Student: The target is a response regulatory domain-containing protein from Desulfovibrionaceae.
Target sequence: MDILIVTSRPEHWAPVLPVMEGRGASVRQAGSLEQGMELVRQQAPALAVLDLGLEPEELRKAVIDILMVNAMIHTAAVSPMTAAEFHDKMEGLGMLMSLPVDFSVQDVEKMMTALEGLAG
Starting antibody Fv, with each chain numbered sequentially: VH: EVQLVQSGAEVKKPGESLKISCRGSGYKSTDYPIGWVRQMPGKGLEWMGIIALVNSATRYSPSFQGQVTISADKSINTAYLQWSSLKASDTAMYYCARIYRHFGSPSLGADYWGQGTLVTVSS VL: DIQMTQSPSSLSASVGDRVTITCRASQSIRNPLNWYQQKPGKTPKLLIYAASNLQSGVPSRFSGSGSGTDFTLTISSLQPEDFATYYCQQGLSPSDLSFGQGTKVEIK

Folding the sequences together gives this model.
């Protein structure tokens, strides 16, 4: 399962990479939205996770950009918004979920479980 | 209430240009892409293409690539479909639709539709 | 390009009948498959998204099933207002949201 993490803070992901890989993930990383989009065009991931501190408007635009390449790409975002706020501001684009800014291993495991459920 | 309002019916001759419009209301138009669908008389629905109003990014169905231009003016919540030179075979009903995808769903769908614009091109 | 083939192209049925319409994709799409209803002279209306999910406001007599290449729309008890043409659509790619050719449902 190919997962792309687009993050400005790769050290925050390092502790969870072994957990994701242990569940069958093949993880690619990008340091910017521009780099992330290039990787998306090269090979569509099953999931793109956006961890760039984007404001909701910018986040929606990034998700639309991914959608315009391939709708089978699921998206998730690291966000300071509550789950209710995220739902209200980000609906209509098929996003999988949000992760808290200081996400735990348990948060990432929930994300993996949700993604596995969609793969069927 | 989400609405998509299209420009009125058009009667044209072959070779003329045409630009028809689709204006969204009841939602933030930059939040959702708009798709265009053709329905020729007595025929089924045909996907033409899609535009993201936020940045005017477009994707065309292969059958319509180079045949029409899809554009937008986000300042007035409007998408456009345009021909530089109409043909008699362009006679059809043209729909715009808002593209929506539910949380966790892989499926792009058209949840709200405009009323349609009938374009008649007669020789 | 993914081709969507519906069957039958038309059918006649009586009020109260169970109606089944099938849609076949030329290659596996998993489940991003939508169903639309278009009544004569009216705009299309989304019924089912992602193969089996009922759009808000759609009567529960409509249901969808299937995955991969074979999909089914079922009307459990046909009503007079269900006289329409039904279209499947693959919802996979913004450049190719292709429709099936349609299935016309006529009241016998």
């Amino acid at each position: 399962m190919d997962i792309l993490i687009v993050t400005s803070r790769p050290e925050h992901w390092a502790p969870v990479l072994p957990v994701m890989e242990g569940r069958g993930a093949s993880v690619r990383q990008a340091g910017s939205l521009e780099q992330g989009m290039e990787l998306v065009r090269q090979q569509a991931p099953a999931l793109a996770v956006l961890d760039l501190g984007l404001e909701p408007e910018e986040l929606r635009k990034a998700v639309i950009d991914i959608l315009m390449v391939n709708a089978m790409i699921h998206t998730a975002a690291v966000s300071p918004m509550t789950a209710a706020e995220f739902h209200d501001k980000m609906e209509g684009l098929g996003m999988l979920m949000s992760l808290p800014v200081d996400f735990s291993v348990q948060d990432v495991e929930k994300m993996m479980t949700a993604l596995e459920g969609l793969a069927g | 209430e989400v609405q998509l309002v299209q420009s009125g019916a058009e009667v044209k001759k072959p070779g003329e240009s045409l630009k028809i419009s689709c204006r969204g209301s009841g939602y933030k138009s930059t939040d959702y892409p708009i798709g265009w669908v053709r329905q020729m008389p007595g025929k089924g629905l045909e996907w033409m293409g899609i535009i993201a109003l936020v940045n005017s990014a477009t994707r065309y169905s292969p059958s319509f690539q180079g045949q029409v231009t899809i554009s937008a003016d986000k300042s007035i919540n409007t998408a456009y479909l345009q021909w530089s030179s109409l043909k008699a075979s362009d006679t059809a009903m043209y729909y715009c639709a808002r593209i929506y995808r539910h949380f966790g769903s892989p499926s792009l769908g058209a949840d709200y539709w405009g009323q349609g614009t009938l374009v008649t091109v007669s020789s | 390009d993914i081709q969507m083939t519906q069957s039958p192209s038309s059918l006649s049925a009586s009020v109260g009948d169970r109606v089944t319409i099938t849609c076949r994709a030329s290659q596996s799409i998993r489940n991003p498959l939508n169903w639309y209803q278009q009544k004569p002279g009216k705009t299309p209306k989304l019924l089912i998204y992602a193969a089996s999910n009922l759009q808000s406001g759609v009567p529960s007599r409509f249901s969808g099933s299937g995955s991969g290449t074979d999909f089914t729309l079922t009307i459990s008890s046909l009503q007079p207002e269900d006289f329409a043409t039904y279209y499947c659509q693959q919802g996979l790619s913004p450049s190719d949201l292709s429709f099936g050719q349609g299935t016309k449902v006529e009241i016998k």

Tutor: Every structure and outcome here is a model's prediction, not a laboratory measurement.

Student: What happens with heavy N to F at position 55, R to K at 59, Y to L at 100 and F to L at 103?

Tutor: This mutant is expected to be a weaker binder than the start, which remains the working design. Heavy F55 cannot keep asparagine's hydrogen bond to target D65, and heavy K59 loses arginine's bond to the target M68 backbone. Heavy F103 rested against target F86, H87, M90, E91 and M95, whereas the smaller leucine meets G94 and L96 instead. Any of these losses could matter.

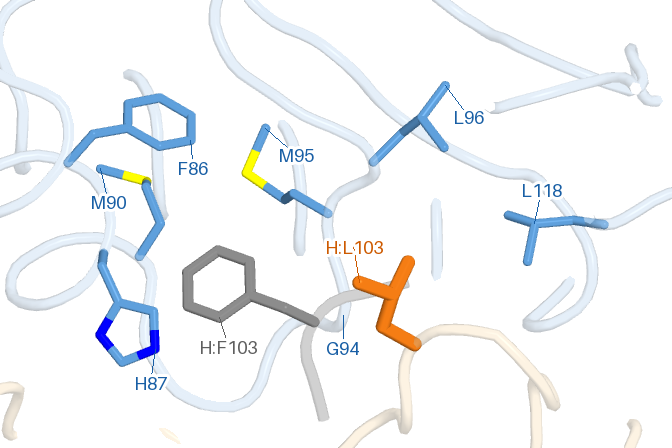
Heavy F to L at 103 near target F86, H87, M90 and M95, with the old side chain gray, the new one orange and target residues blue. The close-ups each come from a single predicted structure, whose polar contacts are dashed; the discussion ignores those that don't recur across predictions.

Student: And heavy A to I at position 57 with S to N at 105?

Tutor: The prediction is a stronger binder, so this becomes the working design. The contacts say little about why. Heavy I57 only grazes target D65 and M68, and heavy N105, like serine, only brushes target G94.

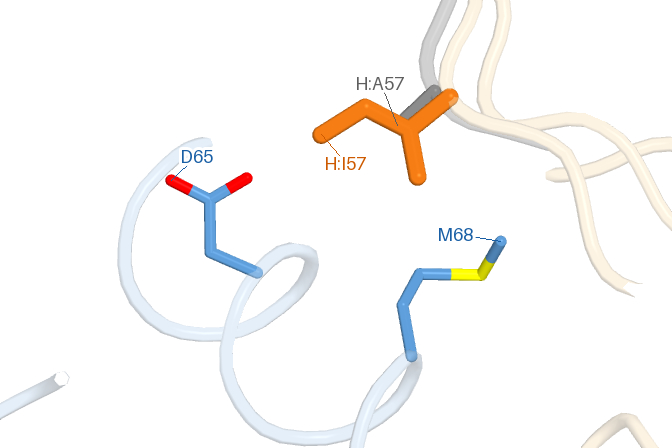
Heavy A to I at 57 beside target D65 and M68.

Student: What about heavy R to V at position 59, Y to R at 100, N to H at 105 and P to K at 106?

Tutor: We expect a weaker binder, and the working design stays. Heavy R100 gains a salt bridge to target E91, but heavy V59 has no side-chain donor for the target M68 backbone. Heavy K106 also brings a charge alongside target M72 and H74. These changes may outweigh the new bridge.

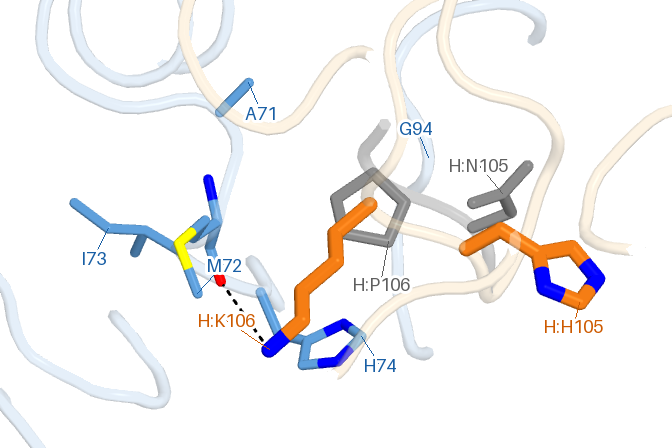
Heavy P to K at 106 and N to H at 105 near target M72, H74 and G94.

Student: How about heavy R to L at position 101 and P to L at 106?

Tutor: That pair is expected to make a stronger binder and is carried forward. In CDR-H3, heavy L101 gives up arginine's side-chain hydrogen bonds to the backbone of target A71 and L93. It still nestles against target L67 and L93 and keeps its backbone bonds to G92, L93 and G94. Heavy L106 extends proline's contact with target M72 and H74 to A71 and I73. Leucines plausibly suit this largely nonpolar surface, though neither can be credited alone.

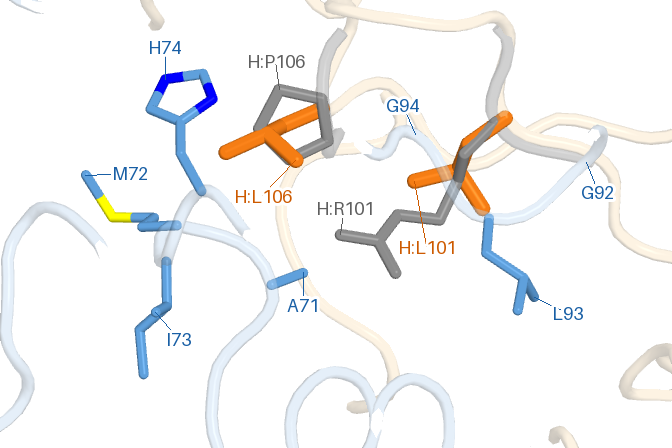
Heavy R to L at 101 and P to L at 106 beside target A71 to H74 and G92 to G94.

Student: What comes of heavy A to T at position 52 and L to I at 101?

Tutor: Predicted binding is about the same, so neither is kept. Heavy T52 adds target I64 to its M68 contact. Heavy I101 preserves the backbone bonds and adds contact with target G94, while heavy L106 loses target I73. It looks like an even trade.

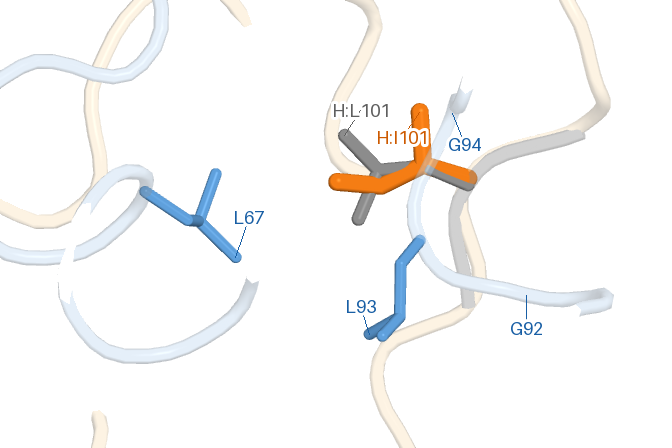
Heavy L to I at 101 among target L67, G92, L93 and G94.

Student: Take heavy Y to F at position 32, G to Q at 104 and L to F at 108, plus light L to R at 92.

Tutor: A far weaker binder is expected, and the mutant is dropped. The model cannot place it reliably, so its contacts are unknown. In the working design, heavy L108 lies against target L67 and A71, and light L92 skims A71. Extra bulk or charge there might fit poorly, but that is a guess.

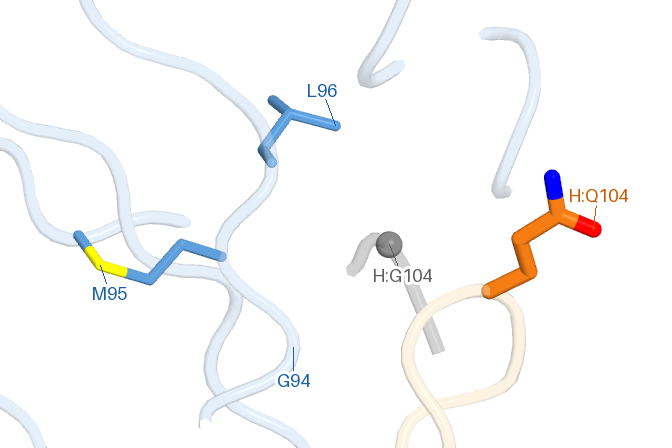
Heavy G to Q at 104 near target G94, M95 and L96.

Student: What about heavy I to M at position 34, with light P to A at 32, L to M at 92 and S to G at 93?

Tutor: This one is expected to be a stronger binder and becomes the working design. Light M92 settles against target M72, where leucine only skimmed A71, and a flexible nonpolar side chain may suit that neighbor. Light G93 stays marginal, while heavy 34 and light 32 make no lasting target contact before or after. Indirect effects on loop shape could contribute too.

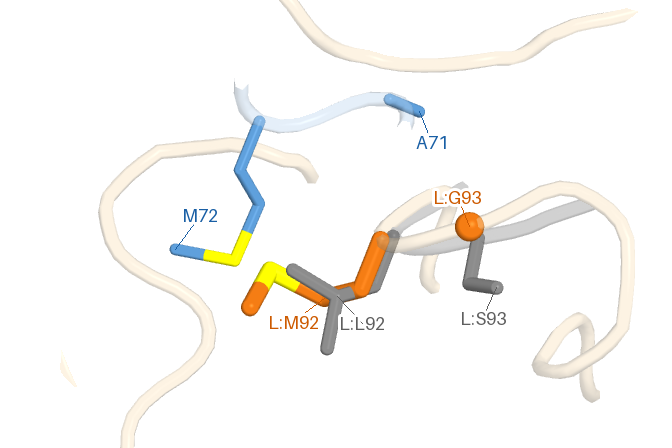
Light L to M at 92 and S to G at 93 beside target A71 and M72.

Student: And heavy N to D at position 55 with light D to S at 96?

Tutor: Expected binding is essentially unchanged, and neither is adopted. Heavy D55 trades the hydrogen bond to target D65 for a salt bridge to K61, but its negative charge now sits near that of D65. Attraction and repulsion may cancel. Light 96 has no steady contact either way.

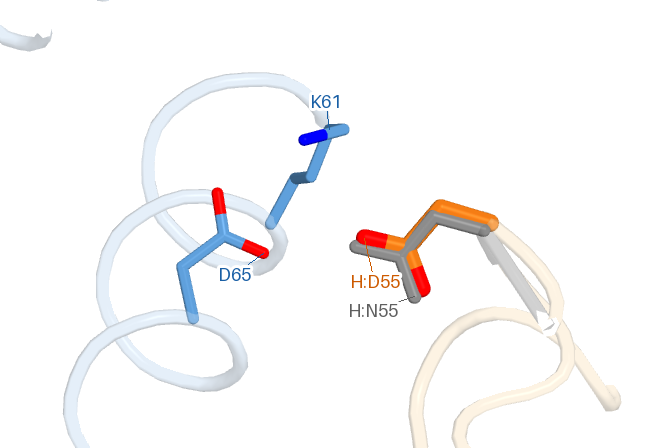
Heavy N to D at 55 near target K61 and D65.

Student: Suppose we take heavy L to R at position 101 and L to P at 106.

Tutor: Undoing that pair is expected to give a weaker binder, so the leucines stay. Heavy R101 regains its hydrogen bonds but loses contact with target L67, and heavy P106 no longer reaches target I73. Nonpolar contact seems worth more here than the extra polar bonds.

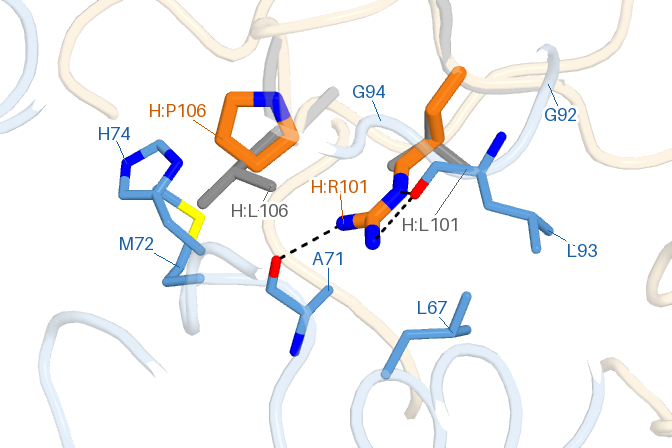
Heavy L to R at 101 and L to P at 106 near target L67, A71, M72, H74 and L93.

Student: What do heavy K to R at position 28 and N to T at 105 do?

Tutor: The mutant should be a comparable binder by prediction, so the working design stands. Either positive residue at heavy 28 forms a salt bridge with target E57, and heavy T105 still only grazes target G94.

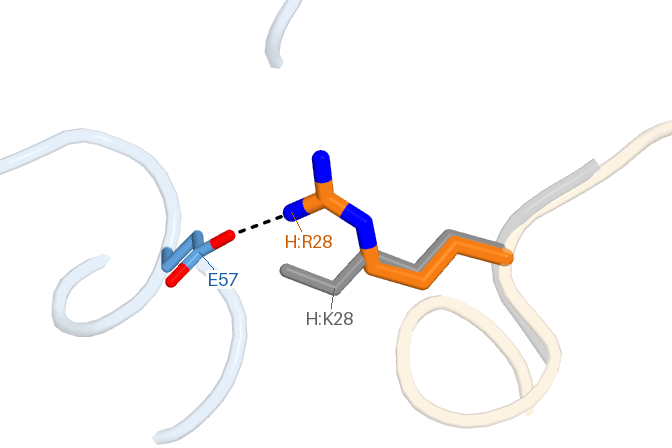
Heavy K to R at 28 beside target E57.

Student: How about heavy Y to H at position 32 and P to N at 33?

Tutor: This is expected to be a much weaker binder and is set aside. No trustworthy arrangement of the complex emerges. Heavy Y32 had leaned on target G92, with heavy P33 lightly touching target L67 and L93. Losing proline's rigidity or adding polarity might disturb CDR-H1, but the cause is unresolved.

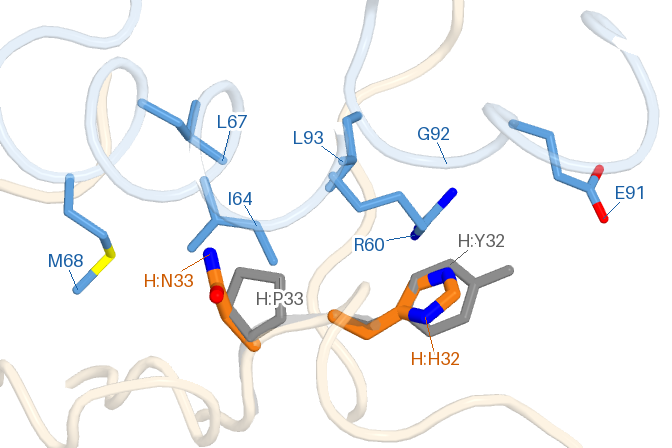
Heavy Y to H at 32 and P to N at 33, overlaid on the working design's pose near target L67, G92 and L93.

Student: And heavy Y to F at position 32 with G to F at 104?

Tutor: It is expected to be neither a stronger nor a weaker binder, and is not kept. Heavy F32 still meets target G92, so the hydroxyl seems dispensable. Heavy F104 retains the backbone bond to target M95 and adds contact with L96, suggesting that glycine is not required.

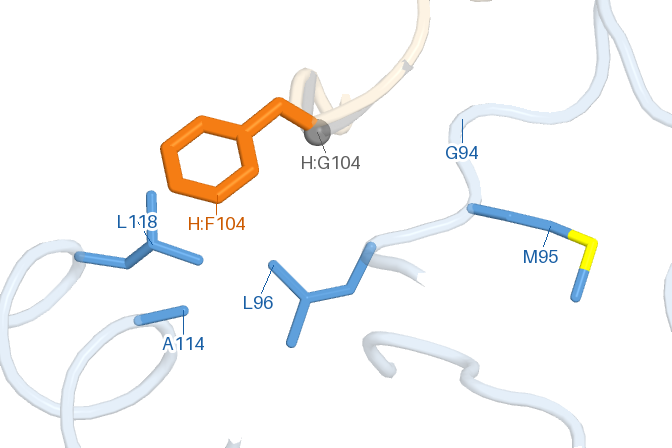
Heavy G to F at 104 near target G94, M95 and L96.

Student: What about heavy I to L at position 99, Y to W at 100, F to M at 103 and L to F at 106?

Tutor: The model expects a far weaker binder, so all are discarded. Heavy W100 loses tyrosine's hydrogen bond to target E91. Heavy M103 keeps only target H87 from the patch the phenyl ring covered, and heavy F106 misses target I73. The residues are all still hydrophobic, so shape probably matters as well.

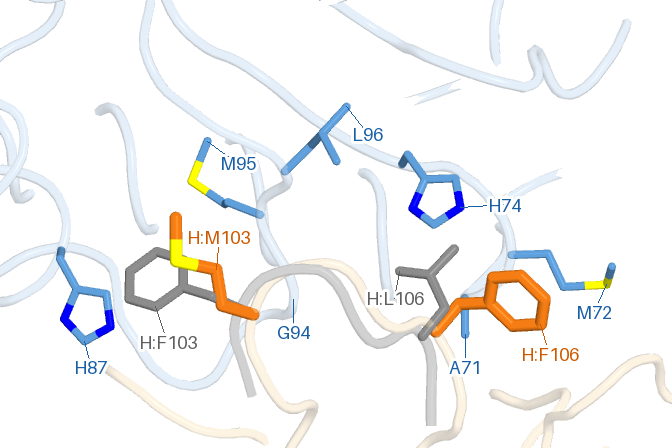
Heavy F to M at 103 and L to F at 106 near target M72, H74, H87 and M95.

Student: Consider heavy T to R at position 58, R to Y at 59, Y to A at 100 and L to Y at 108.

Tutor: A much weaker binder is expected, with no dependable placement on the target, and the working design stays. Alanine at heavy 100 cannot offer tyrosine's bond to target E91, and heavy Y108 might crowd target L67. Without new contacts to inspect, both ideas are speculative.

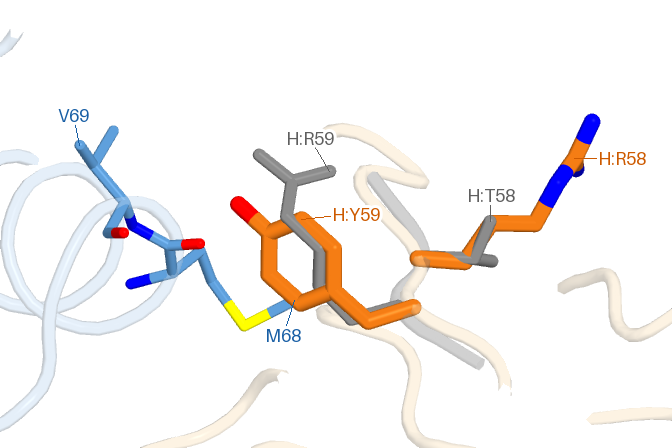
Heavy R to Y at 59 and T to R at 58, overlaid on the working design's pose near target M68 and V69.

Student: And heavy L to R at position 101 and L to P at 106, together with light M to L at 92 and G to T at 93?

Tutor: The expectation is a far weaker binder, which is not carried forward. Heavy R101 again loses target L67, and now heavy P106 has no lasting target contact. Light L92 still meets target M72, but light T93 drifts from target A71. The drop exceeds that of the heavy pair alone, so the light mutations probably add to it.

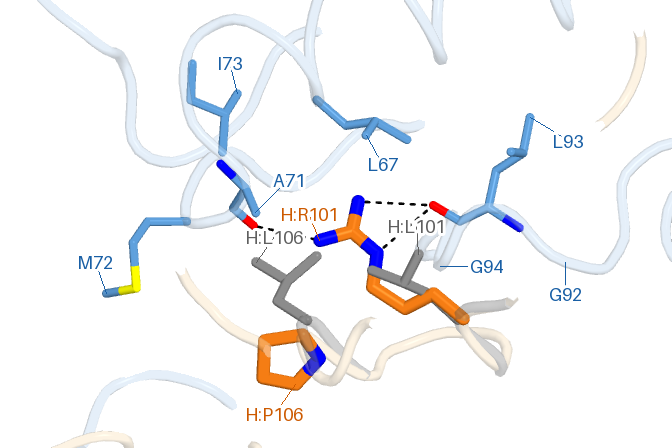
Heavy L to R at 101 and L to P at 106 near target L67, M72, I73 and L93.

Student: What happens with heavy R to Y at position 59 and L to V at 101?

Tutor: It is expected to be a similar binder, so the working design holds. Heavy Y59 preserves both the contact with target M68 and the hydrogen bond to its backbone. Heavy V101 keeps the backbone pairing and exchanges contact with target L67 for G94.

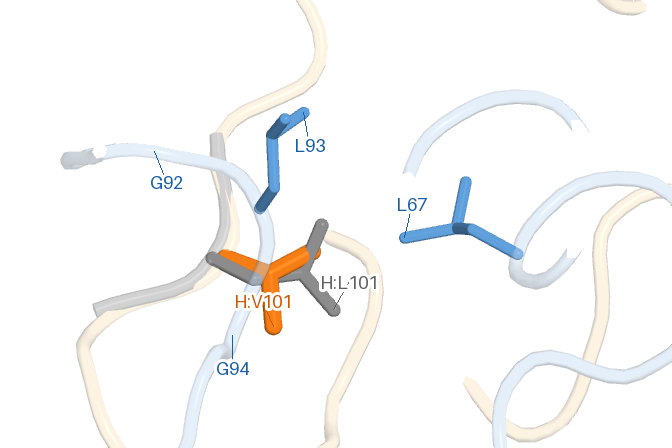
Heavy L to V at 101 near target L67, G92, L93 and G94.

Student: Which design comes out best overall?

Tutor: The working design, which is expected to be a far stronger binder than the start and has a confidently modelled interface. It carries heavy M34, I57, L101, N105 and L106, and light A32, M92 and G93.
Its sequence: VH: EVQLVQSGAEVKKPGESLKISCRGSGYKSTDYPMGWVRQMPGKGLEWMGIIALVNSITRYSPSFQGQVTISADKSINTAYLQWSSLKASDTAMYYCARIYLHFGNLSLGADYWGQGTLVTVSS VL: DIQMTQSPSSLSASVGDRVTITCRASQSIRNALNWYQQKPGKTPKLLIYAASNLQSGVPSRFSGSGSGTDFTLTISSLQPEDFATYYCQQGMGPSDLSFGQGTKVEIK

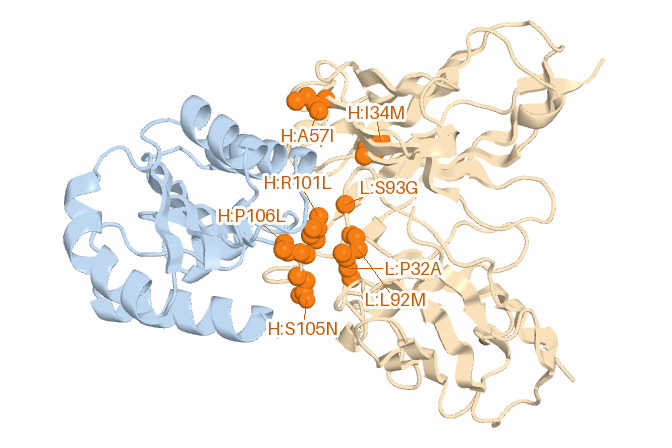
The final complex, with the target pale blue, the binder pale orange and side chains that differ from the start as orange spheres.

Student: So what does this target want from a binder?

Tutor: The predictions favor a CDR-H3 that pairs its backbone with target G92 to M95 and surrounds that pairing with nonpolar side chains. That means an aliphatic residue at heavy 101 by target L93, leucine at heavy 106 along target M72 to H74, and leucine at heavy 108 against target L67. They also favor heavy F103 on the patch around target F86 and M90, heavy Y100 by target E91, and light M92 against target M72.

Around this core, they favor a positive charge at heavy 28 for target E57, heavy D31 opposite target R60, and a side chain at heavy 59, arginine or tyrosine, that can hydrogen bond to the target M68 backbone. Heavy 55 accepts asparagine or aspartate.

They disfavor heavy R101 with P106, and heavy H32 with N33. Replacing heavy Y100 or F103, or putting an aromatic ring at heavy 108, also looks risky, though those mutations only ever appear alongside others.